# Reshaping a minibinder's helix against a Priestia protein

The starting design was a 63-residue minibinder that laid its first helix along a largely helical surface of its target, a Repressor Rok winged helix domain-containing protein from Priestia.

Target sequence: MESQQQEWLVKRLTQSKEHIMRCMLNFMKETELIKEEMEQRGMNTTNITSTLTLKQAHREKLEAYLIAIQLFKSNPKKCFTLTLLRKHVQKHVDYPLPSNAYFIEKIQGINPFIRKVRRGCYQYIDHL

Starting binder: DKFSKRVQKILREIKWLQAVLGKLMASQRLEILKAMGGSGSAIRSAQSSVEKNEKLEKKYIPQ

Modelled complex:
């Protein structure tokens, strides 16, 4: 009973964290689109500087991790190998993904319900 | 216990992310106000928001 409430709390907080990360990604993407539109109109873009957006590398990593997390959550009964997971994410991004170990470690750090269920296989398990 | 520590870690990460987002939004508002000739009061308010969020970011940064 108490542990079920604790699992609910961790799940809700994790969802909130993912939402904020998505908001940050959307803000950065929109800022870049605004900058591009200003340039097309001949407007000065020095006030819309790289300090208003995270480095592209940080934006790209965040996007890749959120895509992977969505795949897990959309397929909660499926177990993914790192090969399959990375192949899916790579379809949606044009840049190289980090190493296997770093990639899955970061994903699990964002969402602790993504668990190794057997050798080489990860799955979204919606309890602790 | 492990569960309470996990909750506190997630809460700290949320506060850090909120500070980073707040800093990005305030910085954009500040730069727009400078470019469009906003009032000194509005510029000072936006700059204060940037500084507030920078302090919160440093306070909650994961380490």
């Amino acid at each position: 009973m108490e542990s079920q409430q604790q699992e609910w709390l961790v799940k809700r907080l994790t969802q909130s964290k993912e939402h904020i990360m998505r908001c940050m990604l959307n803000f950065m993407k929109e800022t870049e689109l605004i900058k591009e539109e200003m340039e097309q109109r001949g407007m000065n873009t020095t006030n819309i500087t790289s300090t208003l957006t995270l480095k592209q590398a940080h934006r790209e990593k965040l996007e890749a991790y959120l895509i992977a997390i969505q795949l897990f959550k959309s397929n909660p009964k499926k177990c993914f190998t790192l090969t399959l997971l990375r192949k899916h994410v790579q379809k949606h991004v044009d840049y190289p993904l980090p190493s296997n170990a770093y990639f899955i470690e970061k994903i699990q750090g964002i969402n602790p319900f993504i668990r190794k269920v057997r050798r080489g296989c990860y799955q979204y398990i919606d309890h602790l | 216990d492990k569960f309470s520590k996990r909750v506190q870690k997630i809460l700290r990460e949320i506060k850090w992310l909120q500070a980073v987002l707040g800093k990005l939004m305030a910085s954009q508002r500040l730069e727009i106000l400078k470019a469009m000739g906003g009032s000194g009061s509005a510029i000072r308010s936006a700059q204060s928001s940037v500084e507030k969020n920078e302090k919160l970011e440093k306070k909650y940064i994961p380490q």

Near the binder's N-terminus, Phe3 and Val7 met the target around Leu9 and Val10. Further along, the binder's Ile10, Leu11 and Ile14 gathered around target Leu13, and its Glu13 formed a salt bridge with target Lys17. Binder leucines 17, 21 and 24 covered the target's Met21, Met24 and Phe27, and binder Glu31 reached target Asn47.

All structures and binding effects here, however plausible, were computed rather than measured. Each step made replacements in the running best, initially the starting design.

## Step 1: Binder positions 11, 13 and 31

As for isoleucine in place of Leu11, phenylalanine in place of Glu13 and asparagine in place of Glu31, the prediction was looser binding. The variant could not be placed reliably. Phenylalanine cannot keep the salt bridge to target Lys17, a possible cause, though no replacement was isolated here.

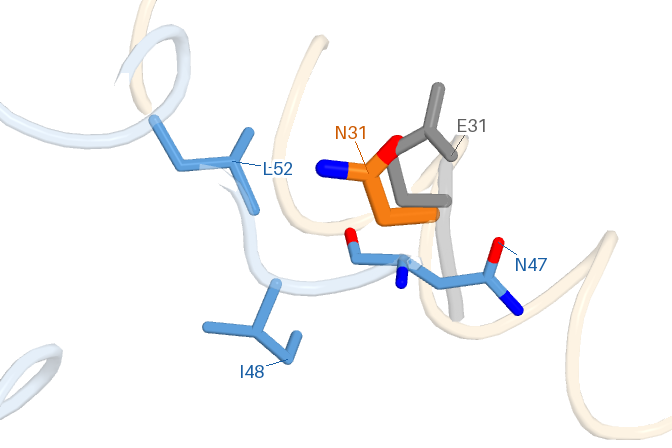
Asparagine (orange) in place of Glu31 (gray), overlaid on the earlier pose, with target Asn47, Ile48 and Leu52 (blue). Only one of the repeated predictions is pictured each time, with dashes for its possible hydrogen bonds; a bond that most other predictions lack is treated as absent in the text.

## Step 2: Binder position 13

The computed expectation was that alanine in place of Glu13 weakened binding. Again no dependable pose emerged. Alanine has neither the charge nor the reach to pair with target Lys17, so this lone replacement suggested that the pairing mattered.

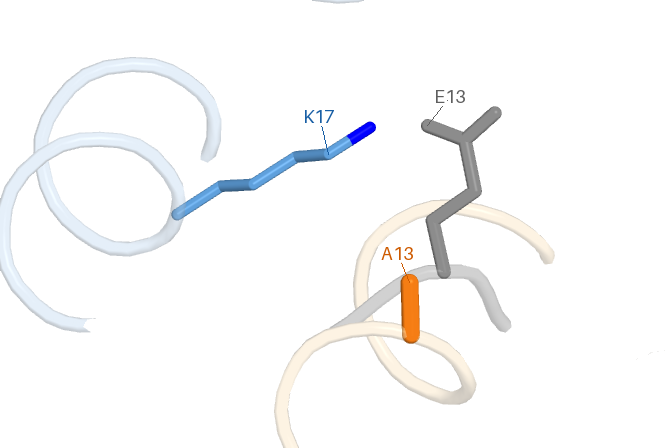
Alanine in place of Glu13, with target Lys17.

## Step 3: Binder position 35

With threonine in place of Ala35, the target was predicted to be engaged about as well as by the running best. Alanine had only grazed target Asn47, and threonine made no lasting contact, so little seemed at stake. The replacement was not kept.

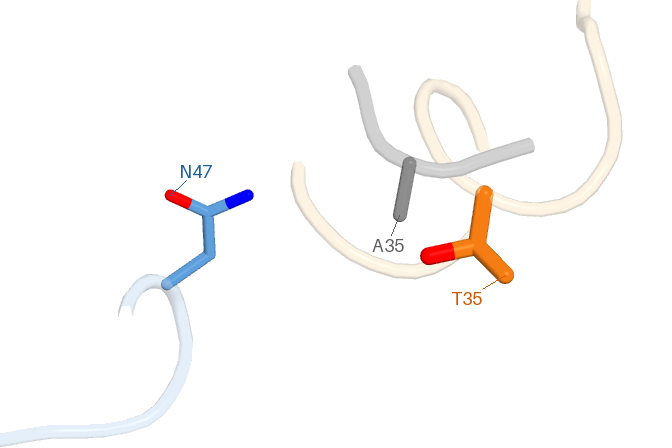
Threonine in place of Ala35, with target Asn47.

## Step 4: Binder position 11

With isoleucine in place of Leu11, the modelled binder appeared to match the running best. These similarly sized hydrophobic side chains both rested against target Leu13. Leucine stayed.

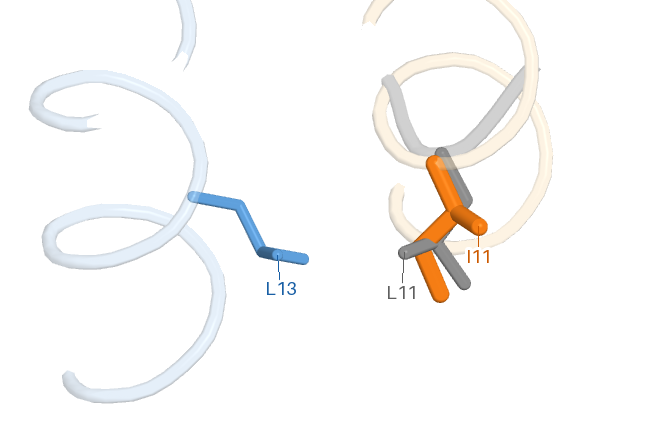
Isoleucine in place of Leu11, with target Leu13.

## Step 5: Binder positions 13 and 31

Relative to the running best, tyrosine in place of Glu13 and leucine in place of Glu31 weakened the predicted association. The glutamates had met target Lys17 and Asn47, respectively, and the new contacts were uncertain. Given step 2, losing the salt bridge may have been enough.

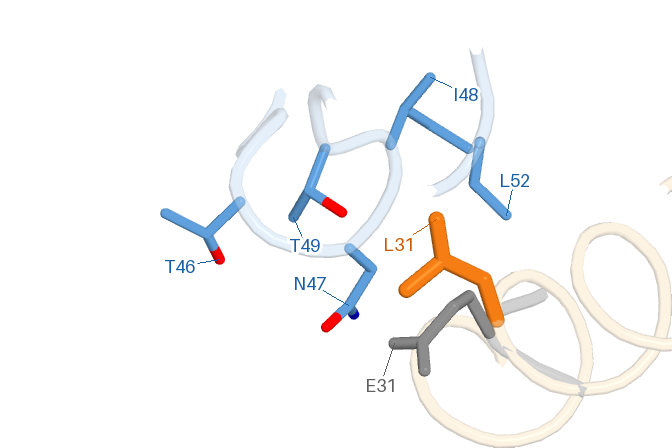
Leucine in place of Glu31, overlaid on the earlier pose, with target residues including Asn47 and Ile48.

## Step 6: Binder positions 10 and 17

For leucine in place of Ile10 and alanine in place of Leu17, the forecast was a looser hold. No trustworthy pose was obtained. Ile10 had touched target Leu13, while Leu17 had spanned target Lys17, Met21 and Met24, a patch that alanine was probably too small to cover.

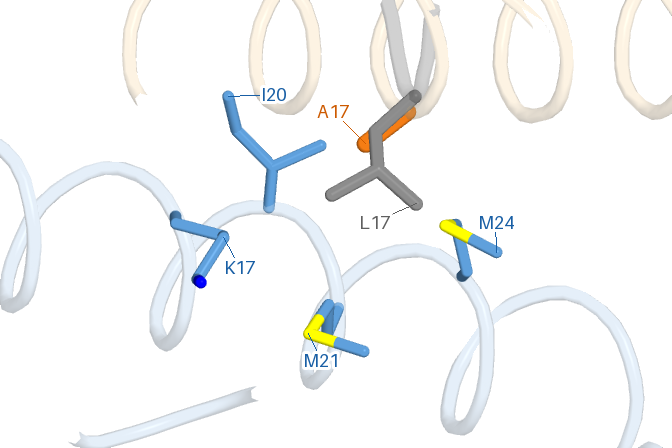
Alanine in place of Leu17, with target Lys17, Ile20, Met21 and Met24.

## Step 7: Binder positions 6 and 11

Tryptophan in place of Arg6 and tyrosine in place of Leu11 were expected to leave binding essentially unchanged. Tryptophan took over arginine's contact with target Val10, while tyrosine gave up target Leu13. That contact may have been dispensable, or other shifts compensated. Neither replacement was kept.

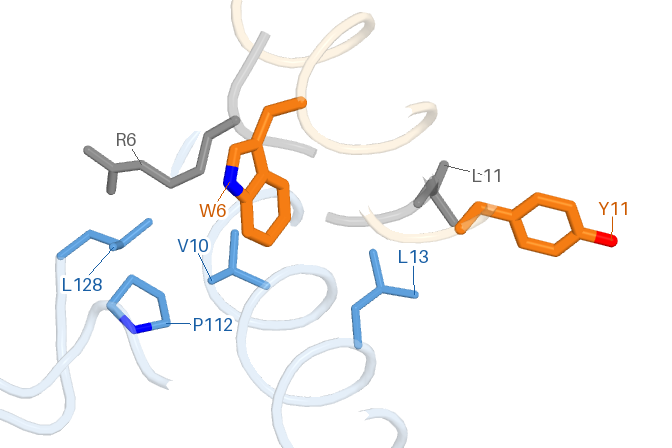
Tryptophan in place of Arg6 and tyrosine in place of Leu11, with target Val10, Leu13, Pro112 and Leu128.

## Step 8: Binder positions 21 and 24

With methionine in place of Leu21 and phenylalanine in place of Leu24, modelled engagement was worse than for the running best. The leucines had lain against target Met24 and Phe27, respectively. Staying hydrophobic was apparently insufficient, but without a reliable pose the cause remained open.

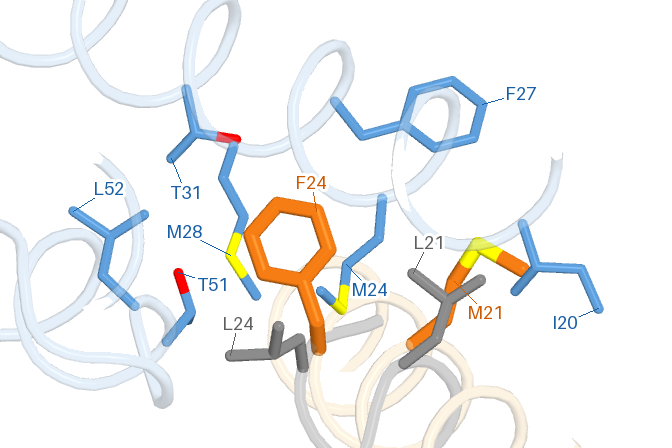
Methionine in place of Leu21 and phenylalanine in place of Leu24, with target residues including Met24, Phe27 and Met28.

## Step 9: Binder positions 14, 17 and 32

With asparagine in place of Ile14, phenylalanine in place of Leu17 and methionine in place of Ile32, the binder was predicted to underperform the running best. Its placement was uncertain. Ile32 had only brushed target Ile48, so likelier causes were a polar amide facing target Leu13 and Ile20, or a rigid ring beside target Met21.

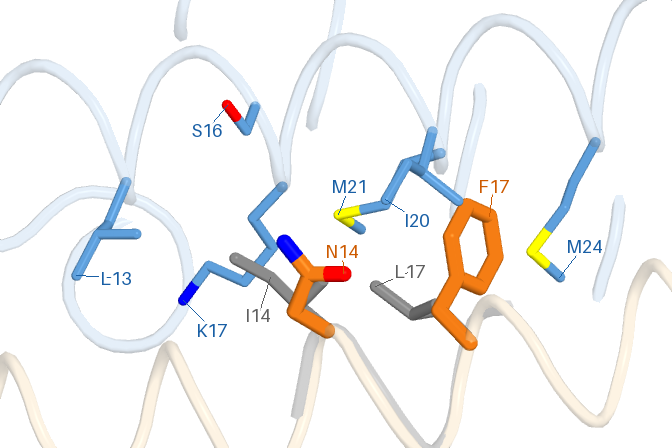
Asparagine in place of Ile14 and phenylalanine in place of Leu17, overlaid on the earlier pose, with target residues including Leu13, Ile20 and Met21.

## Step 10: Binder position 21

Relative to the running best, phenylalanine in place of Leu21 strengthened the predicted association. Leucine had touched target Met24, whereas the ring also reached target Cys23 and Phe27. Aromatic rings sit well against sulfur-containing and other aromatic side chains, which plausibly explained the gain. Nearby, binder Leu24 picked up target Met28. This became the running best.

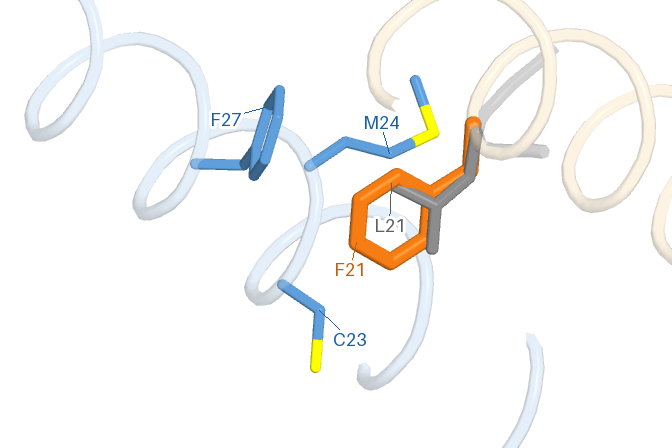
Phenylalanine in place of Leu21, with target Cys23, Met24 and Phe27.

## Step 11: Binder positions 14 and 50

As for valine in place of Ile14 and isoleucine in place of Val50, the computed result was looser binding. The shorter Val14 kept target Lys17 but lost target Leu13. Position 50, on the binder's second helix, had no stable target contact either way. Lost packing or an indirect effect within the binder could have been responsible.

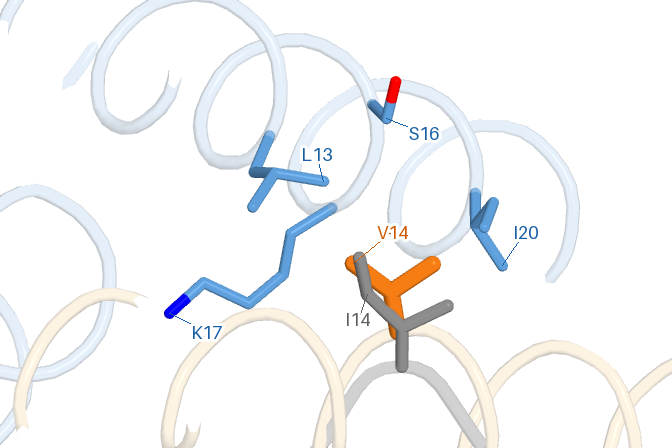
Valine in place of Ile14, with target Leu13, Ser16, Lys17 and Ile20.

## Step 12: Binder positions 3, 6 and 17

The prediction was that leucine in place of Phe3, glutamine in place of Arg6 and phenylalanine in place of Leu17 weakened binding. Position 3 lost target Leu9 and Val10, and position 6 now only skimmed target Val10 and Leu128. Phe17 retained leucine's partners, hinting at an N-terminal cause without clearing the ring.

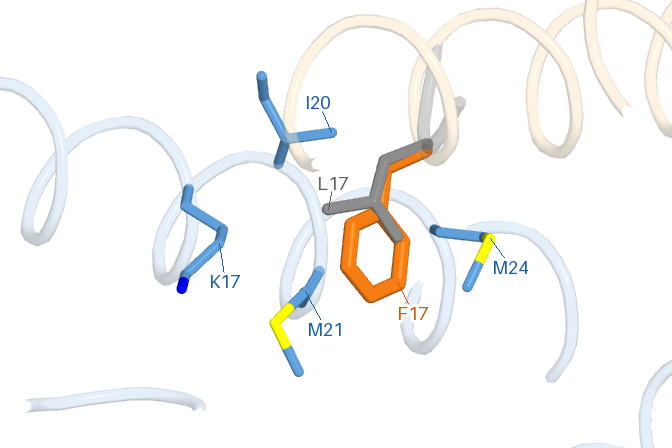
Phenylalanine in place of Leu17, with target Lys17, Ile20, Met21 and Met24.

## Step 13: Binder position 35

With tyrosine in place of Ala35, the target was predicted to be engaged far worse than by the running best. Tyrosine settled against target Met38, which alanine had scarcely reached, but binder Arg6 lost target Leu128 and binder Leu17 lost target Met24. Since threonine had been tolerated, the ring's bulk may have nudged the whole helix.

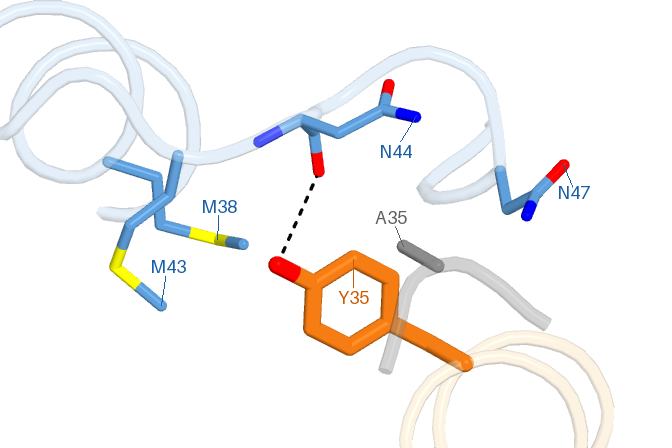
Tyrosine in place of Ala35, with target Met38, Met43, Asn44 and Asn47.

## Step 14: Binder positions 10, 25 and 28

With glutamate in place of Ile10, glutamine in place of Met25 and valine in place of Gln28, the modelled binder appeared to outbind the running best by a wide margin. Glu10 still leaned on target Leu13 and added a salt bridge to target Lys17. Gln25 kept target Phe27, while Val28 traded a hydrogen bond to target Thr31 for packing against it.

The new charge pair was an attractive explanation, but its share could not be separated. All three replacements were carried forward.

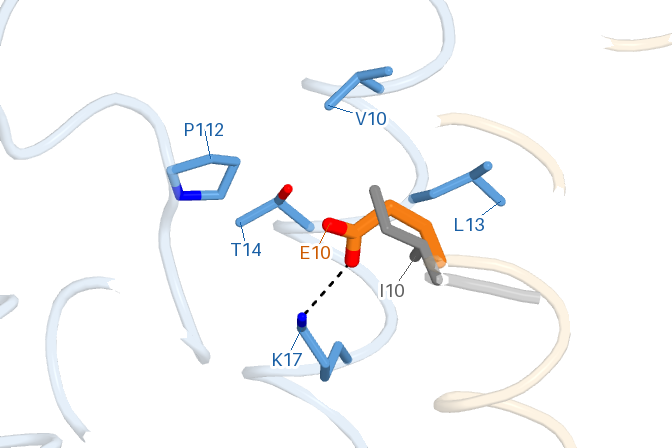
Glutamate in place of Ile10, with target residues including Leu13, Thr14 and Lys17.

## Step 15: Binder positions 25, 28 and 36

Relative to the running best, leucine in place of Gln25, tyrosine in place of Val28 and isoleucine in place of Met36 greatly weakened the computed association. Positions 25 and 28 kept their partners, and tyrosine added target Leu52. Position 36 lost a faint touch on target Met43, and binder Glu31 lost its hydrogen bond to target Asn47. Crowding by tyrosine was possible, but the contacts hardly explained so large a drop.

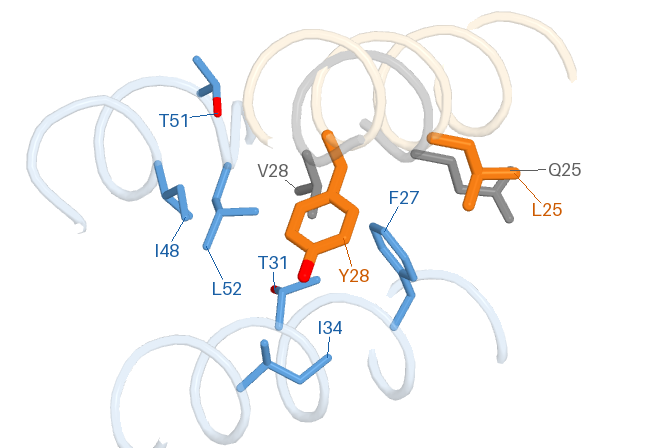
Tyrosine in place of Val28 and leucine in place of Gln25, with target residues including Phe27, Thr31 and Leu52.

## Step 16: Binder positions 4, 11 and 13

For glutamine in place of Ser4, histidine in place of Leu11 and methionine in place of Glu13, predicted binding was looser. Position 4 let go of target Gln6, and histidine hardly reached target Leu13. Methionine lay against target Lys17 but could not pair with its charge, a likely cost given step 2.

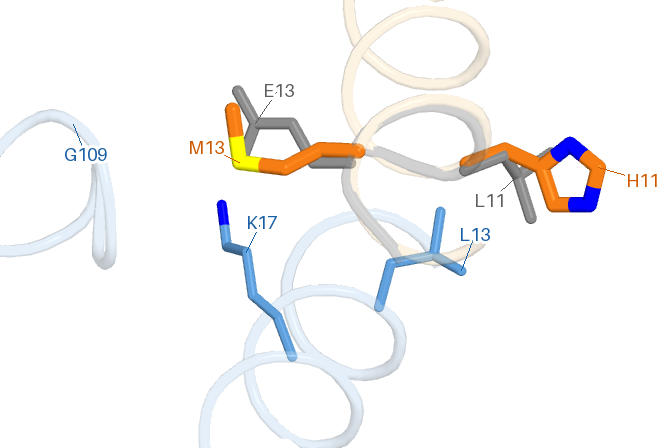
Methionine in place of Glu13 and histidine in place of Leu11, with target Leu13, Lys17 and Gly109.

## Step 17: Binder positions 6 and 14

Aspartate in place of Arg6 and valine in place of Ile14 were expected to strengthen binding. Aspartate largely withdrew from target Val10, while target Gln6 gained a backbone hydrogen bond with binder Ser4 and a contact with binder Val7. Unlike in step 11, Val14 held on to target Leu13, suggesting that its fit depended on the surrounding sequence. Both replacements entered the running best.

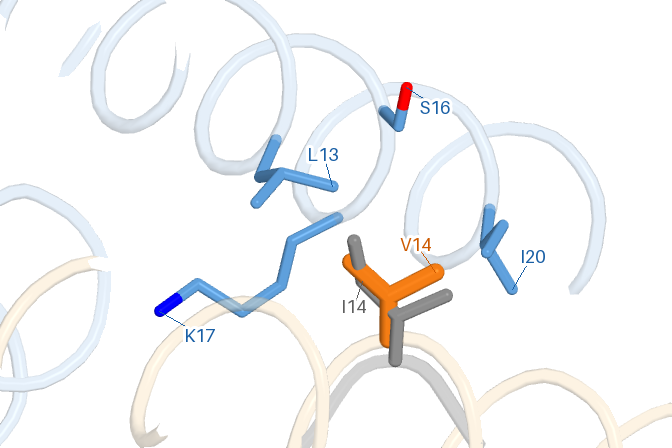
Valine in place of Ile14, with target Leu13, Ser16, Lys17 and Ile20.

## Step 18: Binder positions 11, 20 and 28

With lysine in place of Leu11, tryptophan in place of Val20 and alanine in place of Val28, modelled engagement was far worse than for the running best. Tryptophan kept target Met24 and added target His58, but lysine only grazed target Leu13 and alanine lost target Thr31. Hydrogen bonds to target Gln6 and Thr14 also vanished. Together, these losses probably outweighed any benefit from the ring.

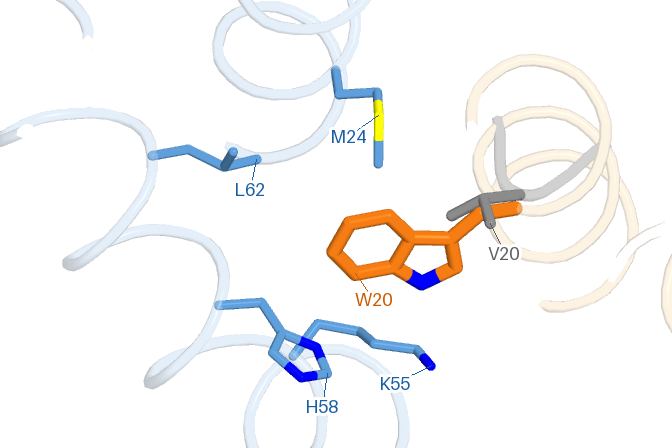
Tryptophan in place of Val20, with target Met24, Lys55, His58 and Leu62.

## The final design and what this target wants

The overall best came from step 17 and was predicted to bind far better than the start. It carried Asp6, Glu10, Val14, Phe21, Gln25 and Val28.

Final binder: DKFSKDVQKELREVKWLQAVFGKLQASVRLEILKAMGGSGSAIRSAQSSVEKNEKLEKKYIPQ

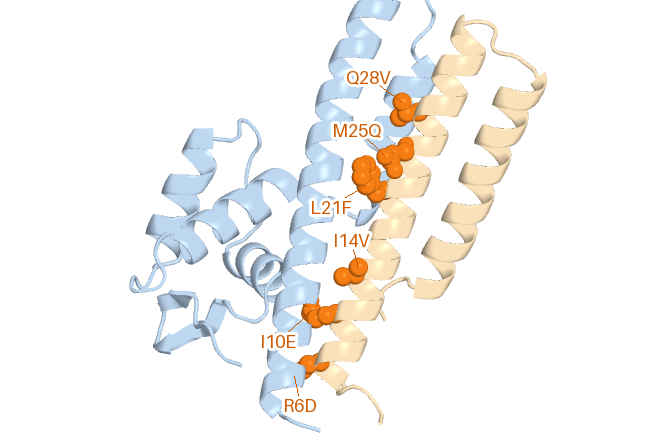
The final complex, with the target pale blue, the binder pale orange and side chains that differ from the start as orange spheres.

The predictions favor a helix combining hydrophobic packing with acidic partners for target Lys17. The firmest evidence supports phenylalanine at binder position 21, against target Cys23, Met24 and Phe27, and glutamate at position 13, since every variant lacking it fared worse. Another glutamate at position 10, glutamine at 25 and compact valine at 28 are favored as a group.

Around these, the predictions favor keeping the binder's aliphatic side chains: isoleucine or, depending on context, valine at 14 against target Leu13, and leucines at 17 and 24 against target Met21 and Phe27. Binder position 11 appears more forgiving. They argue against a bulky ring at position 35 and, less certainly, against one at 20 or 28 or the removal of binder Phe3. A larger side chain is worth adding only if the rest of the helix stays well seated.